# Reshaping a minibinder for a DUF4998 domain-containing protein from *Dyadobacter*

Target sequence: MSTIYKLATCLFFLAAFASCTDWDDFKKYQAGGEIVYPGKGDTIVVASGRNRMQLLWVLGADPRVIKYKLYWNNKADSLEAPVPADVIGDTMKIMIETLPEGSYNFEMFSLDAKGNISVPLRFNGRAYGTNYESGLLNRSIRSTSYNDSLKTLEVLWNDPDTVNVNTELKYIGIDSKTKSVVLGPEITASEVKDWKPGTILSYRSSFKPDRKAIDVFTATKYDTLSVTIK

Starting minibinder: SEGMTIEEKEEIAKSIIEIIEEMIDELEQLLQGKISDKNASFPIFAGMTSPEKFKLLRALEKILDPVEMIYMKLRAMRQ

Backbone model:
């Protein structure tokens, strides 16, 4: 019995349970007698990027919120902008551009038209850049073998880092042209039927720094391998 | 079930997120060789190949995002 089938069944039950939520009920609280201060119950989802960061702000239903102020670097840097009425009780995307690579602590305040200010939402995030990129190591090749009867080169790969997105394998084809294939982390073997014997292989991997990252980083250099025939 | 309160839905969503995050963390440790199948807390991972584990890891990551969104929206509704 397939382990994957059992796992899929378990995940299906979990997803089905979560899908019972009637999300639209939230928007029905547009005009109540309830008083809610700005920022209460809100959440920020932080997504890292290349010298940038995306914040997804999940807002409560408070219709009084009209503006936000965002601070970082011990309040030395800030961003403020209006909050459109149509994102109340929904989500809003905020991009922070031109961020030097590093870790950041943020404080965000929401404001109403009367100048009332929320308690801060505090969260952390990371921006990636050339320091991260320069340290990336390509997925390694475990071994190669050439089957002369089938004219087929097999490339066996070591398991990659879990953050690996893919690896490009470049080779010279029988037609003397450079060709490439791209493999995901789950692929353990590449089979090449048109490899020109005696030529080198070149390979390079791409990565997401974390699950929520919005940018992909590629190792700065190809690694090469000379294939020994026999 | 449509009879659940917002608070009950929030708690269930949080519990589902925690389980998925634990599964992701364990799959990452297994794939990195930091622990072995023998020591896995989730017995369903034992006997899975590395390709199968990678596929499951990516599937869990995809499922986690919408569940997290549901949780955060429920939390925002609760005041």
């Amino acid at each position: 019995m397939s382990t994957i089938y059992k796992l899929a069944t378990c995940l299906f039950f979990l997803a089905a349970f979560a899908s019972c939520t009637d999300w639209d009920d939230f928007k029905k609280y547009q005009a109540g007698g309830e008083i809610v201060y700005p920022g209460k119950g809100d959440t920020i989802v932080v997504a890292s990027g290349r010298n940038r960061m995306q914040l997804l702000w999940v807002l409560g239903a408070d219709p009084r919120v009209i503006k936000y102020k965002l601070y970082w670097n011990n309040k030395a840097d800030s961003l403020e902008a209006p909050v459109p009425a149509d994102v109340i009780g929904d989500t809003m995307k905020i991009m922070i551009e031109t961020l030097p690579e590093g870790s950041y602590n943020f404080e965000m305040f929401s404001l109403d038209a009367k100048g009332n200010i929320s308690v801060p939402l505090r969260f952390n995030g990371r921006a990636y850049g050339t320091n991260y990129e320069s340290g990336l190591l390509n997925r390694s090749i475990r071994s190669t073998s050439y089957n002369d009867s089938l004219k087929t080169l097999e490339v066996l790969w070591n398991d990659p880092d879990t953050v690996n997105v893919n690896t490009e394998l470049k080779y010279i084809g029988i037609d003397s042209k450079t060709k490439s294939v791209v493999l995901g982390p789950e692929i353990t073997a590449s089979e090449v039927k048109d490899w020109k014997p005696g030529t080198i292989l070149s390979y390079r991997s791409s990565f997401k720094p974390d699950r929520k990252a919005i940018d992909v980083f590629t190792a700065t250099k190809y690694d090469t391998l000379s294939v020994t025939i026999k | 079930s449509e009879g659940m309160t917002i608070e009950e839905k929030e708690e269930i969503a949080k519990s589902i997120i925690e389980i998925i995050e634990e599964m992701i963390d364990e799959l990452e440790q297994l794939l990195q060789g930091k622990i072995s199948d023998k020591n896995a807390s989730f017995p369903i991972f034992a006997g899975m190949t590395s390709p199968e584990k990678f596929k499951l890891l990516r599937a869990l990551e995809k499922i986690l995002d919408p569940v997290e969104m549901i949780y955060m929206k429920l939390r925002a509704m609760r005041q």

All structures and binding effects described here were computed with a model, and none was measured in the laboratory.

## Leu31Pro, Ile44Met, Leu56Ile and Glu61Gln

The starting design served as the first template. The binder received four substitutions: leucine 31 to proline in helix 1, isoleucine 44 to methionine in the loop between the helices, and leucine 56 to isoleucine and glutamate 61 to glutamine in helix 2. Leu31 had packed against the target's Thr162, Ile44 and Leu56 against its Leu7, and Glu61 against its Arg211. The predicted outcome for binding was a decline.

Pro31 and Ile56 made no lasting contact, and Met44 only grazed Leu7. Gln61 kept its place beside Arg211 but had lost the negative charge that suits an arginine. Poorer nonpolar contact probably contributed, though the four effects can't be separated. The template stayed as it was.

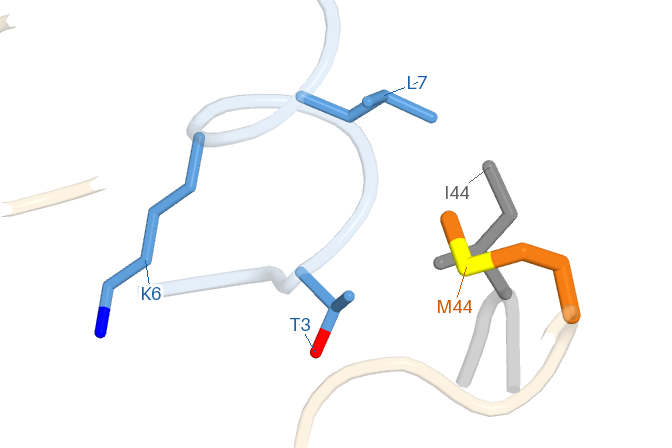
Isoleucine 44 to methionine near the target's Thr3, Lys6 and Leu7, with the old side chain gray, the new one orange and the target blue. Here and below, any dashes link polar atoms that lie close in one sampled model; a bond that most other predictions lack is treated as absent in the text.

## Phe54Met, Arg58Lys, Met72Leu and Met77Gln

All four substitutions fell in helix 2: phenylalanine 54 to methionine, arginine 58 to lysine, methionine 72 to leucine and methionine 77 to glutamine. Phe54 had sat among the target's Pro160, Thr162, Pro185 and Glu186. Arg58 had hydrogen-bonded to the backbone of Thr162 and Asn164, Met72 had covered Thr43, Val45 and Val58, and Met77 had touched Asp25 and Phe26. Owing to these substitutions, the complex was predicted to strengthen.

Met54 kept all of its predecessor's contacts. Lys58 kept the backbone hydrogen bonds and added contact with Pro185, perhaps through its long carbon chain. Leu72 reached Tyr37, Thr43 and Val58, while Gln77 held nothing steadily. The pose also shifted, so no single substitution earns the credit. All four were carried into the new template.

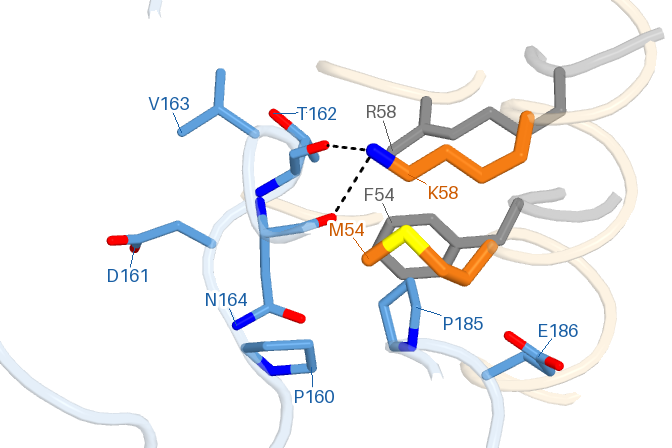
Phenylalanine 54 to methionine and arginine 58 to lysine, near the target's Pro160, Thr162, Asn164, Pro185 and Glu186.

## Pro66Leu and Glu68Asn

Two more helix 2 positions changed: proline 66 to leucine and glutamate 68 to asparagine. Pro66 had no steady target contact, whereas Glu68 formed salt bridges with the target's Arg211 and Lys212. Introduced into this binder, the pair was a large predicted setback for binding.

The model no longer placed the binder with confidence, so the new contacts can't be read. Asparagine has no charge to offer two basic residues, which may explain part of the loss. The template was kept.

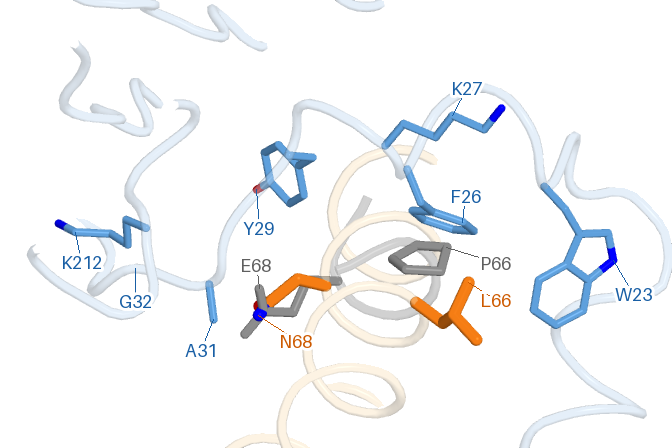
Proline 66 to leucine and glutamate 68 to asparagine, with the target's Trp23, Phe26, Tyr29 and Lys212 among the residues drawn.

## Leu31Gly and Lys73Arg

The binder was changed at leucine 31 to glycine, in helix 1, and at lysine 73 to arginine, in helix 2. Leu31 packed against the target's Thr162, and Lys73 formed a salt bridge with Asp90. The predicted outcome for binding was a decline.

Arg73 preserved the salt bridge, but Gly31, with no side chain, left Thr162 uncovered. That makes the lost leucine the likelier cause, although the pose shifted and neither substitution was tested alone. The template did not change.

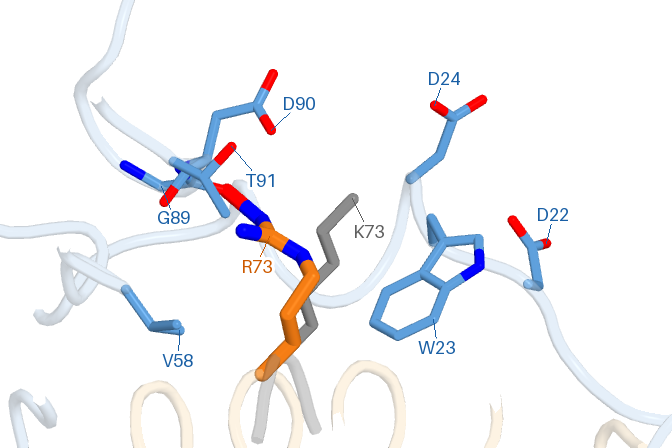
Lysine 73 to arginine near the target's Trp23, Val58, Asp90 and Thr91.

## Ile19Lys and Glu28Lys

Both substitutions put a lysine in helix 1: isoleucine 19 to lysine and glutamate 28 to lysine. In the template, neither residue steadily touched the target. Owing to this pair, the complex was predicted to strengthen.

Lys19 still made no steady contact and Lys28 only brushed Thr162. The pose shifted, and the unchanged Ile16 gained contact with the target's Ala15. These contacts don't explain the gain convincingly. Both lysines joined the template.

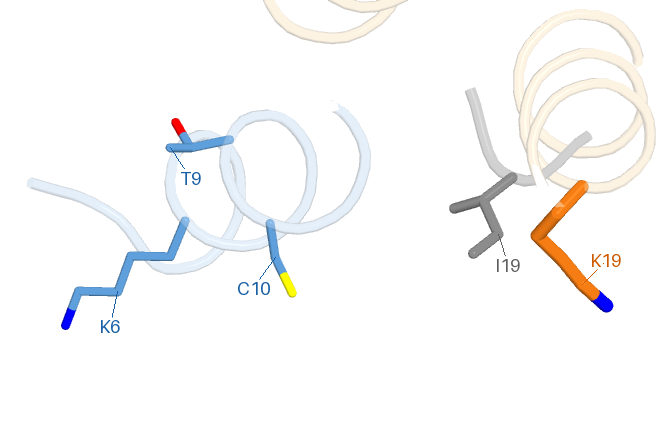
Isoleucine 19 to lysine near the target's Lys6, Thr9 and Cys10.

## Lys58Thr and Leu64Trp

In helix 2, lysine 58 became threonine and leucine 64 became tryptophan. Lys58 hydrogen-bonded to the backbone of the target's Thr162 and Asn164 and packed against Pro185; Leu64 lay against Arg211. Introduced into this binder, the two were a large predicted setback for binding.

Thr58 lost every steady contact, probably because its side chain is too short. Trp64 still packed against Arg211, but the pose shifted and Glu68 lost its salt bridge with that arginine. The template stood.

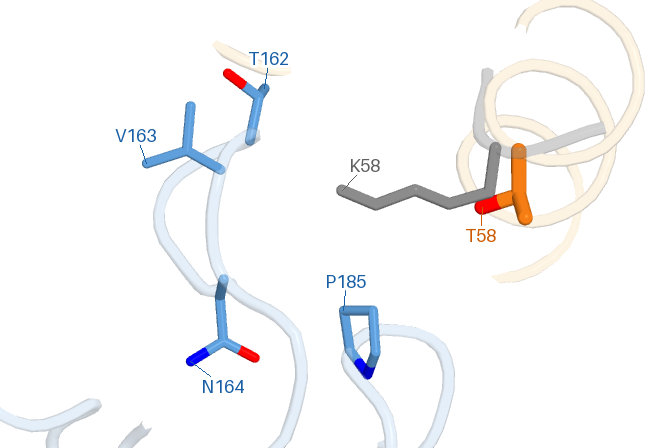
Lysine 58 to threonine near the target's Thr162, Val163, Asn164 and Pro185.

## Glu61Ala, Val67Trp and Glu68Asp

Three helix 2 residues changed: glutamate 61 to alanine, valine 67 to tryptophan and glutamate 68 to aspartate. Glu61 packed against the target's Arg211, Val67 against Ala15, and Glu68 bridged Arg211 and Lys212. The predicted outcome for binding was a large decline.

No reliable placement emerged. Tryptophan is much bulkier than valine and may have crowded the helix contact, but alanine's missing charge and aspartate's shorter reach are also candidates. The template was retained.

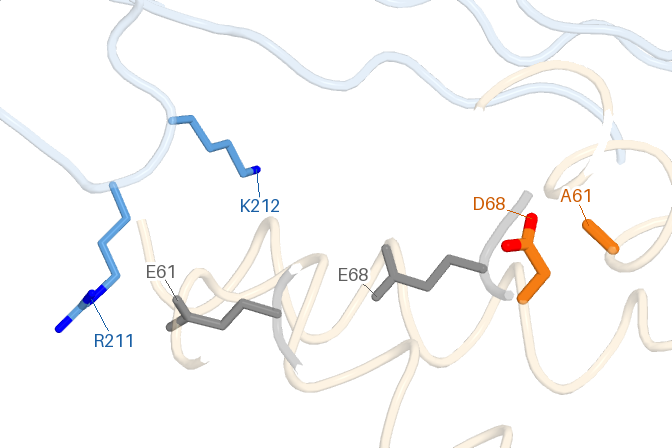
Glutamate 61 to alanine and glutamate 68 to aspartate near the target's Arg211 and Lys212.

## Lys9Glu, Ile16Leu and Glu68Lys

This variant combined lysine 9 to glutamate and isoleucine 16 to leucine, both in helix 1, with glutamate 68 to lysine in helix 2. Lys9 packed against the target's Ala18, Ile16 against Leu14 and Ala15, and Glu68 formed salt bridges with Arg211 and Lys212. Owing to these substitutions, the complex was predicted to weaken greatly.

Again the binder had no dependable position. Lys68 would put a positive charge near two others, so repulsion is a reasonable suspect, though not an isolated one. The template remained in place.

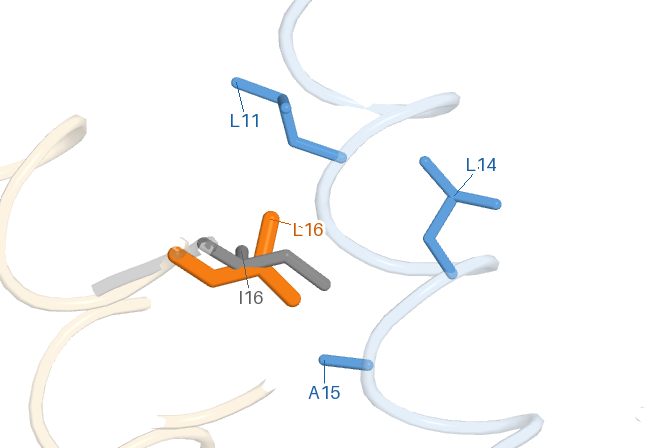
Isoleucine 16 to leucine, laid onto the template's pose, near the target's Leu11, Leu14 and Ala15.

## Glu2Lys, Pro51Ala, Leu57Ala and Leu64Met

Glutamate 2 to lysine changed the starting loop, while proline 51 to alanine, leucine 57 to alanine and leucine 64 to methionine changed helix 2. Glu2 had no steady contact. Pro51 touched the target's Thr188, Leu57 packed against Thr162, and Leu64 against Arg211. Introduced into this binder, the set was a predicted setback for binding.

Met64 held on to Arg211, but Ala51 merely skimmed Glu186 and Thr188, and Ala57 no longer reached Thr162. Smaller side chains leaving less contact is the likely reason. The template went forward unaltered.

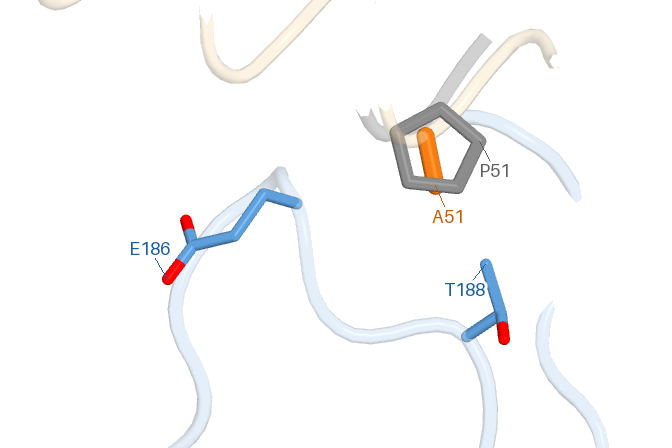
Proline 51 to alanine near the target's Glu186 and Thr188.

## Pro66Thr and Glu68Ala

Helix 2 took proline 66 to threonine and glutamate 68 to alanine. Pro66 lightly touched the target's Phe12, and Glu68 held its salt bridges with Arg211 and Lys212. The predicted outcome for binding was a large decline.

The variant's placement was too uncertain to yield contacts. Alanine can't form a salt bridge, which fits the drop, but the change at position 66 may have mattered too. The template was unchanged.

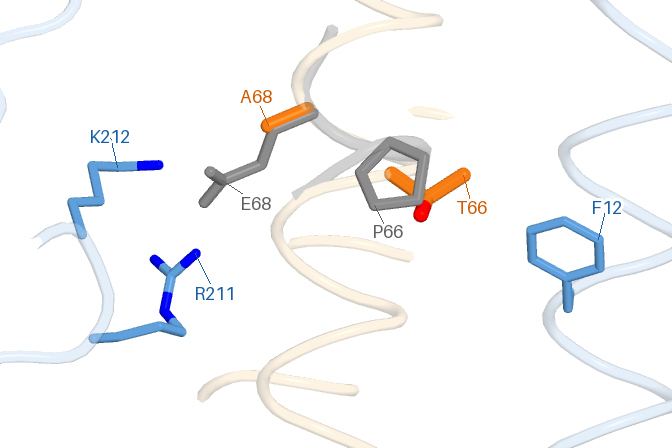
Proline 66 to threonine and glutamate 68 to alanine, laid onto the template's pose, near the target's Phe12, Arg211 and Lys212.

## Lys28Glu, Leu56Phe and Lys58Arg

Lysine 28 to glutamate in helix 1 came with leucine 56 to phenylalanine and lysine 58 to arginine in helix 2. Lys28 grazed the target's Thr162, Leu56 packed against Ile4, and Lys58 combined hydrogen bonds to the backbone of Thr162 and Asn164 with contact at Pro185. Owing to these substitutions, the complex was predicted to weaken greatly.

Glu28 packed against Thr162, and Phe56 moved to Leu7 and Cys10. Arg58 kept the hydrogen bonds but lost Pro185. The pose shifted, and the larger Phe56 may have disturbed its surroundings. None of the three was carried forward.

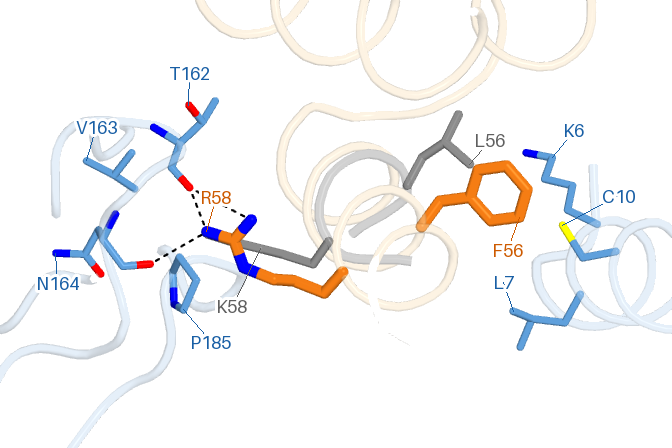
Leucine 56 to phenylalanine and lysine 58 to arginine, with the target's Leu7, Cys10, Thr162, Asn164 and Pro185 among the residues drawn.

## Ala13Ser, Ala59Ile and Leu72Phe

Alanine 13 to serine altered helix 1, while alanine 59 to isoleucine and leucine 72 to phenylalanine altered helix 2. Neither alanine steadily touched the target; Leu72 packed against its Thr43 and Val58. Introduced into this binder, the trio was a predicted improvement for binding.

Ile59 now packed against Tyr5, and Phe72 covered Val45 as well as Thr43 and Val58. Ser13 remained without steady contact. Added nonpolar surface probably helped, although the pose shifted and the effects were not separated. All three entered the template.

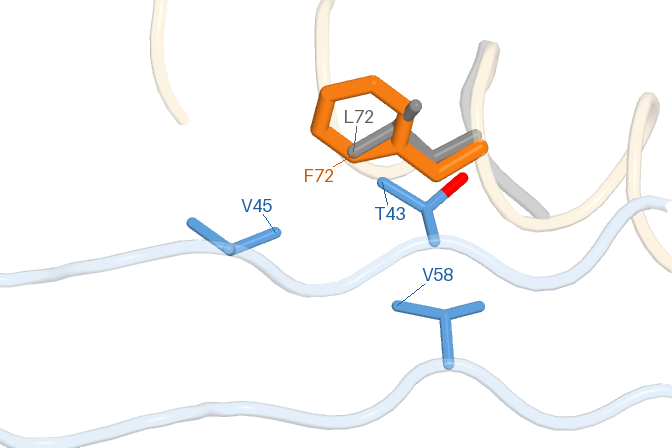
Leucine 72 to phenylalanine near the target's Thr43, Val45 and Val58.

## Ile20Leu, Ile59Ala, Met69Ile and Phe72Ile

Isoleucine 20 to leucine was made in helix 1, with isoleucine 59 to alanine, methionine 69 to isoleucine and phenylalanine 72 to isoleucine in helix 2. Their target contacts were Leu11 for Ile20, Tyr5 for Ile59, Val58 for Met69, and Thr43, Val45 and Val58 for Phe72. The predicted outcome for binding was a decline.

Leu20 and Ala59 had no steady contacts, Ile69 only grazed Val45 and Leu56, and Ile72 lost Val45. The pose shifted too. Reduced nonpolar contact is the likeliest shared reason. The template kept its original residues.

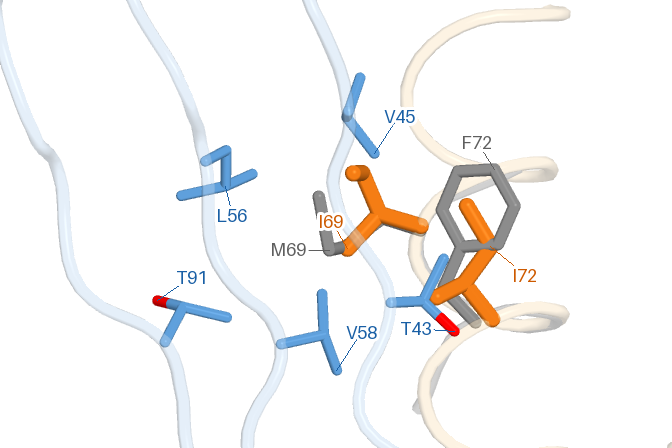
Methionine 69 to isoleucine and phenylalanine 72 to isoleucine near the target's Thr43, Val45, Leu56, Val58 and Thr91.

## Leu31Lys, Glu61Lys and Leu64Tyr

Leucine 31 to lysine changed helix 1; glutamate 61 to lysine and leucine 64 to tyrosine changed helix 2. Leu31 packed against the target's Thr162, and both Glu61 and Leu64 against Arg211. Owing to these substitutions, the complex was predicted to weaken greatly.

The model offered no trustworthy pose. Lys61 would bring a positive charge towards Arg211, so repulsion may have contributed. The template was left alone.

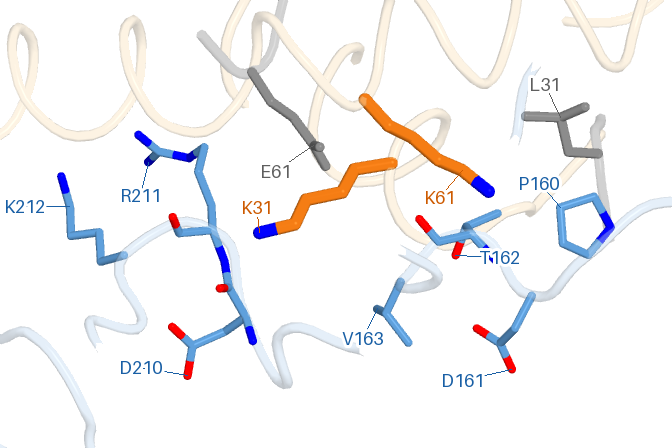
Leucine 31 to lysine and glutamate 61 to lysine, laid onto the template's pose, with the target's Thr162, Arg211 and Lys212 among the residues drawn.

## Pro51Ala, Lys58Arg, Glu68Ala and Gln77His

Helix 2 received proline 51 to alanine, lysine 58 to arginine, glutamate 68 to alanine and glutamine 77 to histidine. Pro51 packed against the target's Thr188. Lys58 bonded to the backbone of Thr162 and Asn164 and touched Pro185, Glu68 bridged Arg211 and Lys212, and Gln77 hydrogen-bonded to the backbone of Asp22. Introduced into this binder, the four were a large predicted setback for binding.

With no confident placement, individual losses can't be traced. Removing Glu68's charge is a plausible contributor. The template persisted.

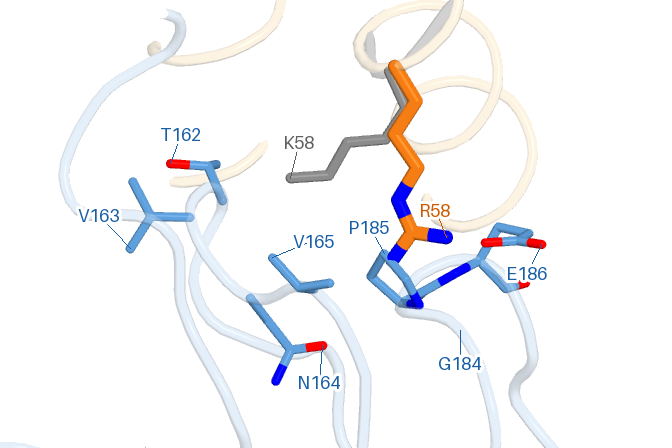
Lysine 58 to arginine, laid onto the template's pose, with the target's Thr162, Asn164, Pro185 and Glu186 among the residues drawn.

## Lys9Arg, Lys58Arg and Arg75Gln

Lysine 9 to arginine was made in helix 1, and lysine 58 to arginine and arginine 75 to glutamine in helix 2. Lys9 hydrogen-bonded to the target's Thr21, Lys58 held the backbone of Thr162 and Asn164 and touched Pro185, and Arg75 packed against Gly41 and hydrogen-bonded to Thr43. The predicted outcome for binding was a decline.

Arg9 kept Thr21 and added a hydrogen bond to the backbone of Ser19. Arg58 kept its hydrogen bonds but lost Pro185, and Gln75 only grazed Gly41 and Thr43. The shorter, uncharged glutamine may have cost some contact, but the cause was not isolated. The template survived intact.

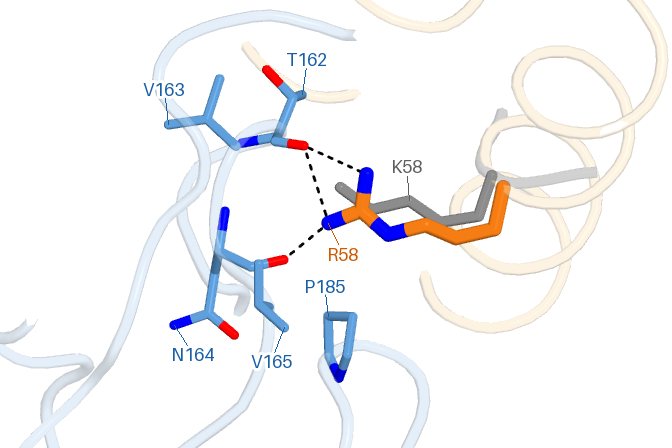
Lysine 58 to arginine near the target's Thr162, Val163, Asn164, Val165 and Pro185.

## The best design

The best design overall was the template formed when serine 13, isoleucine 59 and phenylalanine 72 were added. It also carried Lys19, Lys28, Met54, Lys58 and Gln77, and was predicted to bind far better than the starting design.

Final design: SEGMTIEEKEEISKSIIEKIEEMIDELKQLLQGKISDKNASFPIFAGMTSPEKMKLLKILEKILDPVEMIYFKLRAQRQ

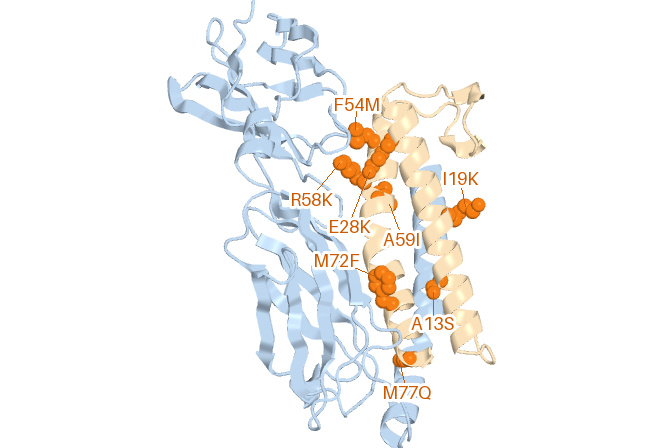
The whole final complex, with the target pale blue, the binder pale orange and the side chains that differ from the start shown as orange spheres.

## What this target wants from a binder

The predictions favor a helix 2 that is acidic at one patch and nonpolar around it. Near the target's Arg211 and Lys212, glutamate suits position 68: asparagine, aspartate, lysine and alanine all appeared in much weaker variants, though always with other substitutions. Glu61 also looks worth keeping, as glutamine, alanine and lysine each came with a decline. Asp65, never varied, bridges the same two basic residues.

Nonpolar side chains suit the target's helices and strands. Isoleucine 59 meets Tyr5, and phenylalanine 72 covers Thr43, Val45 and Val58; replacing them with alanine and isoleucine accompanied a decline. Leucine fits best so far at 31, beside Thr162, and at 64, beside Arg211. At 64, tryptophan and methionine kept that contact in variants that still fared worse, so contact alone is no guarantee.

At position 58, lysine is favored for joining backbone hydrogen bonds with contact at Pro185. Threonine lost both, and arginine, where its contacts could be read, kept only the hydrogen bonds.

The predictions advise against removing acidic groups near Arg211 and Lys212, trimming nonpolar side chains that touch the target, or assuming that a bulkier one will fit. Because substitutions were always tested in groups, each lesson remains a lead to test singly.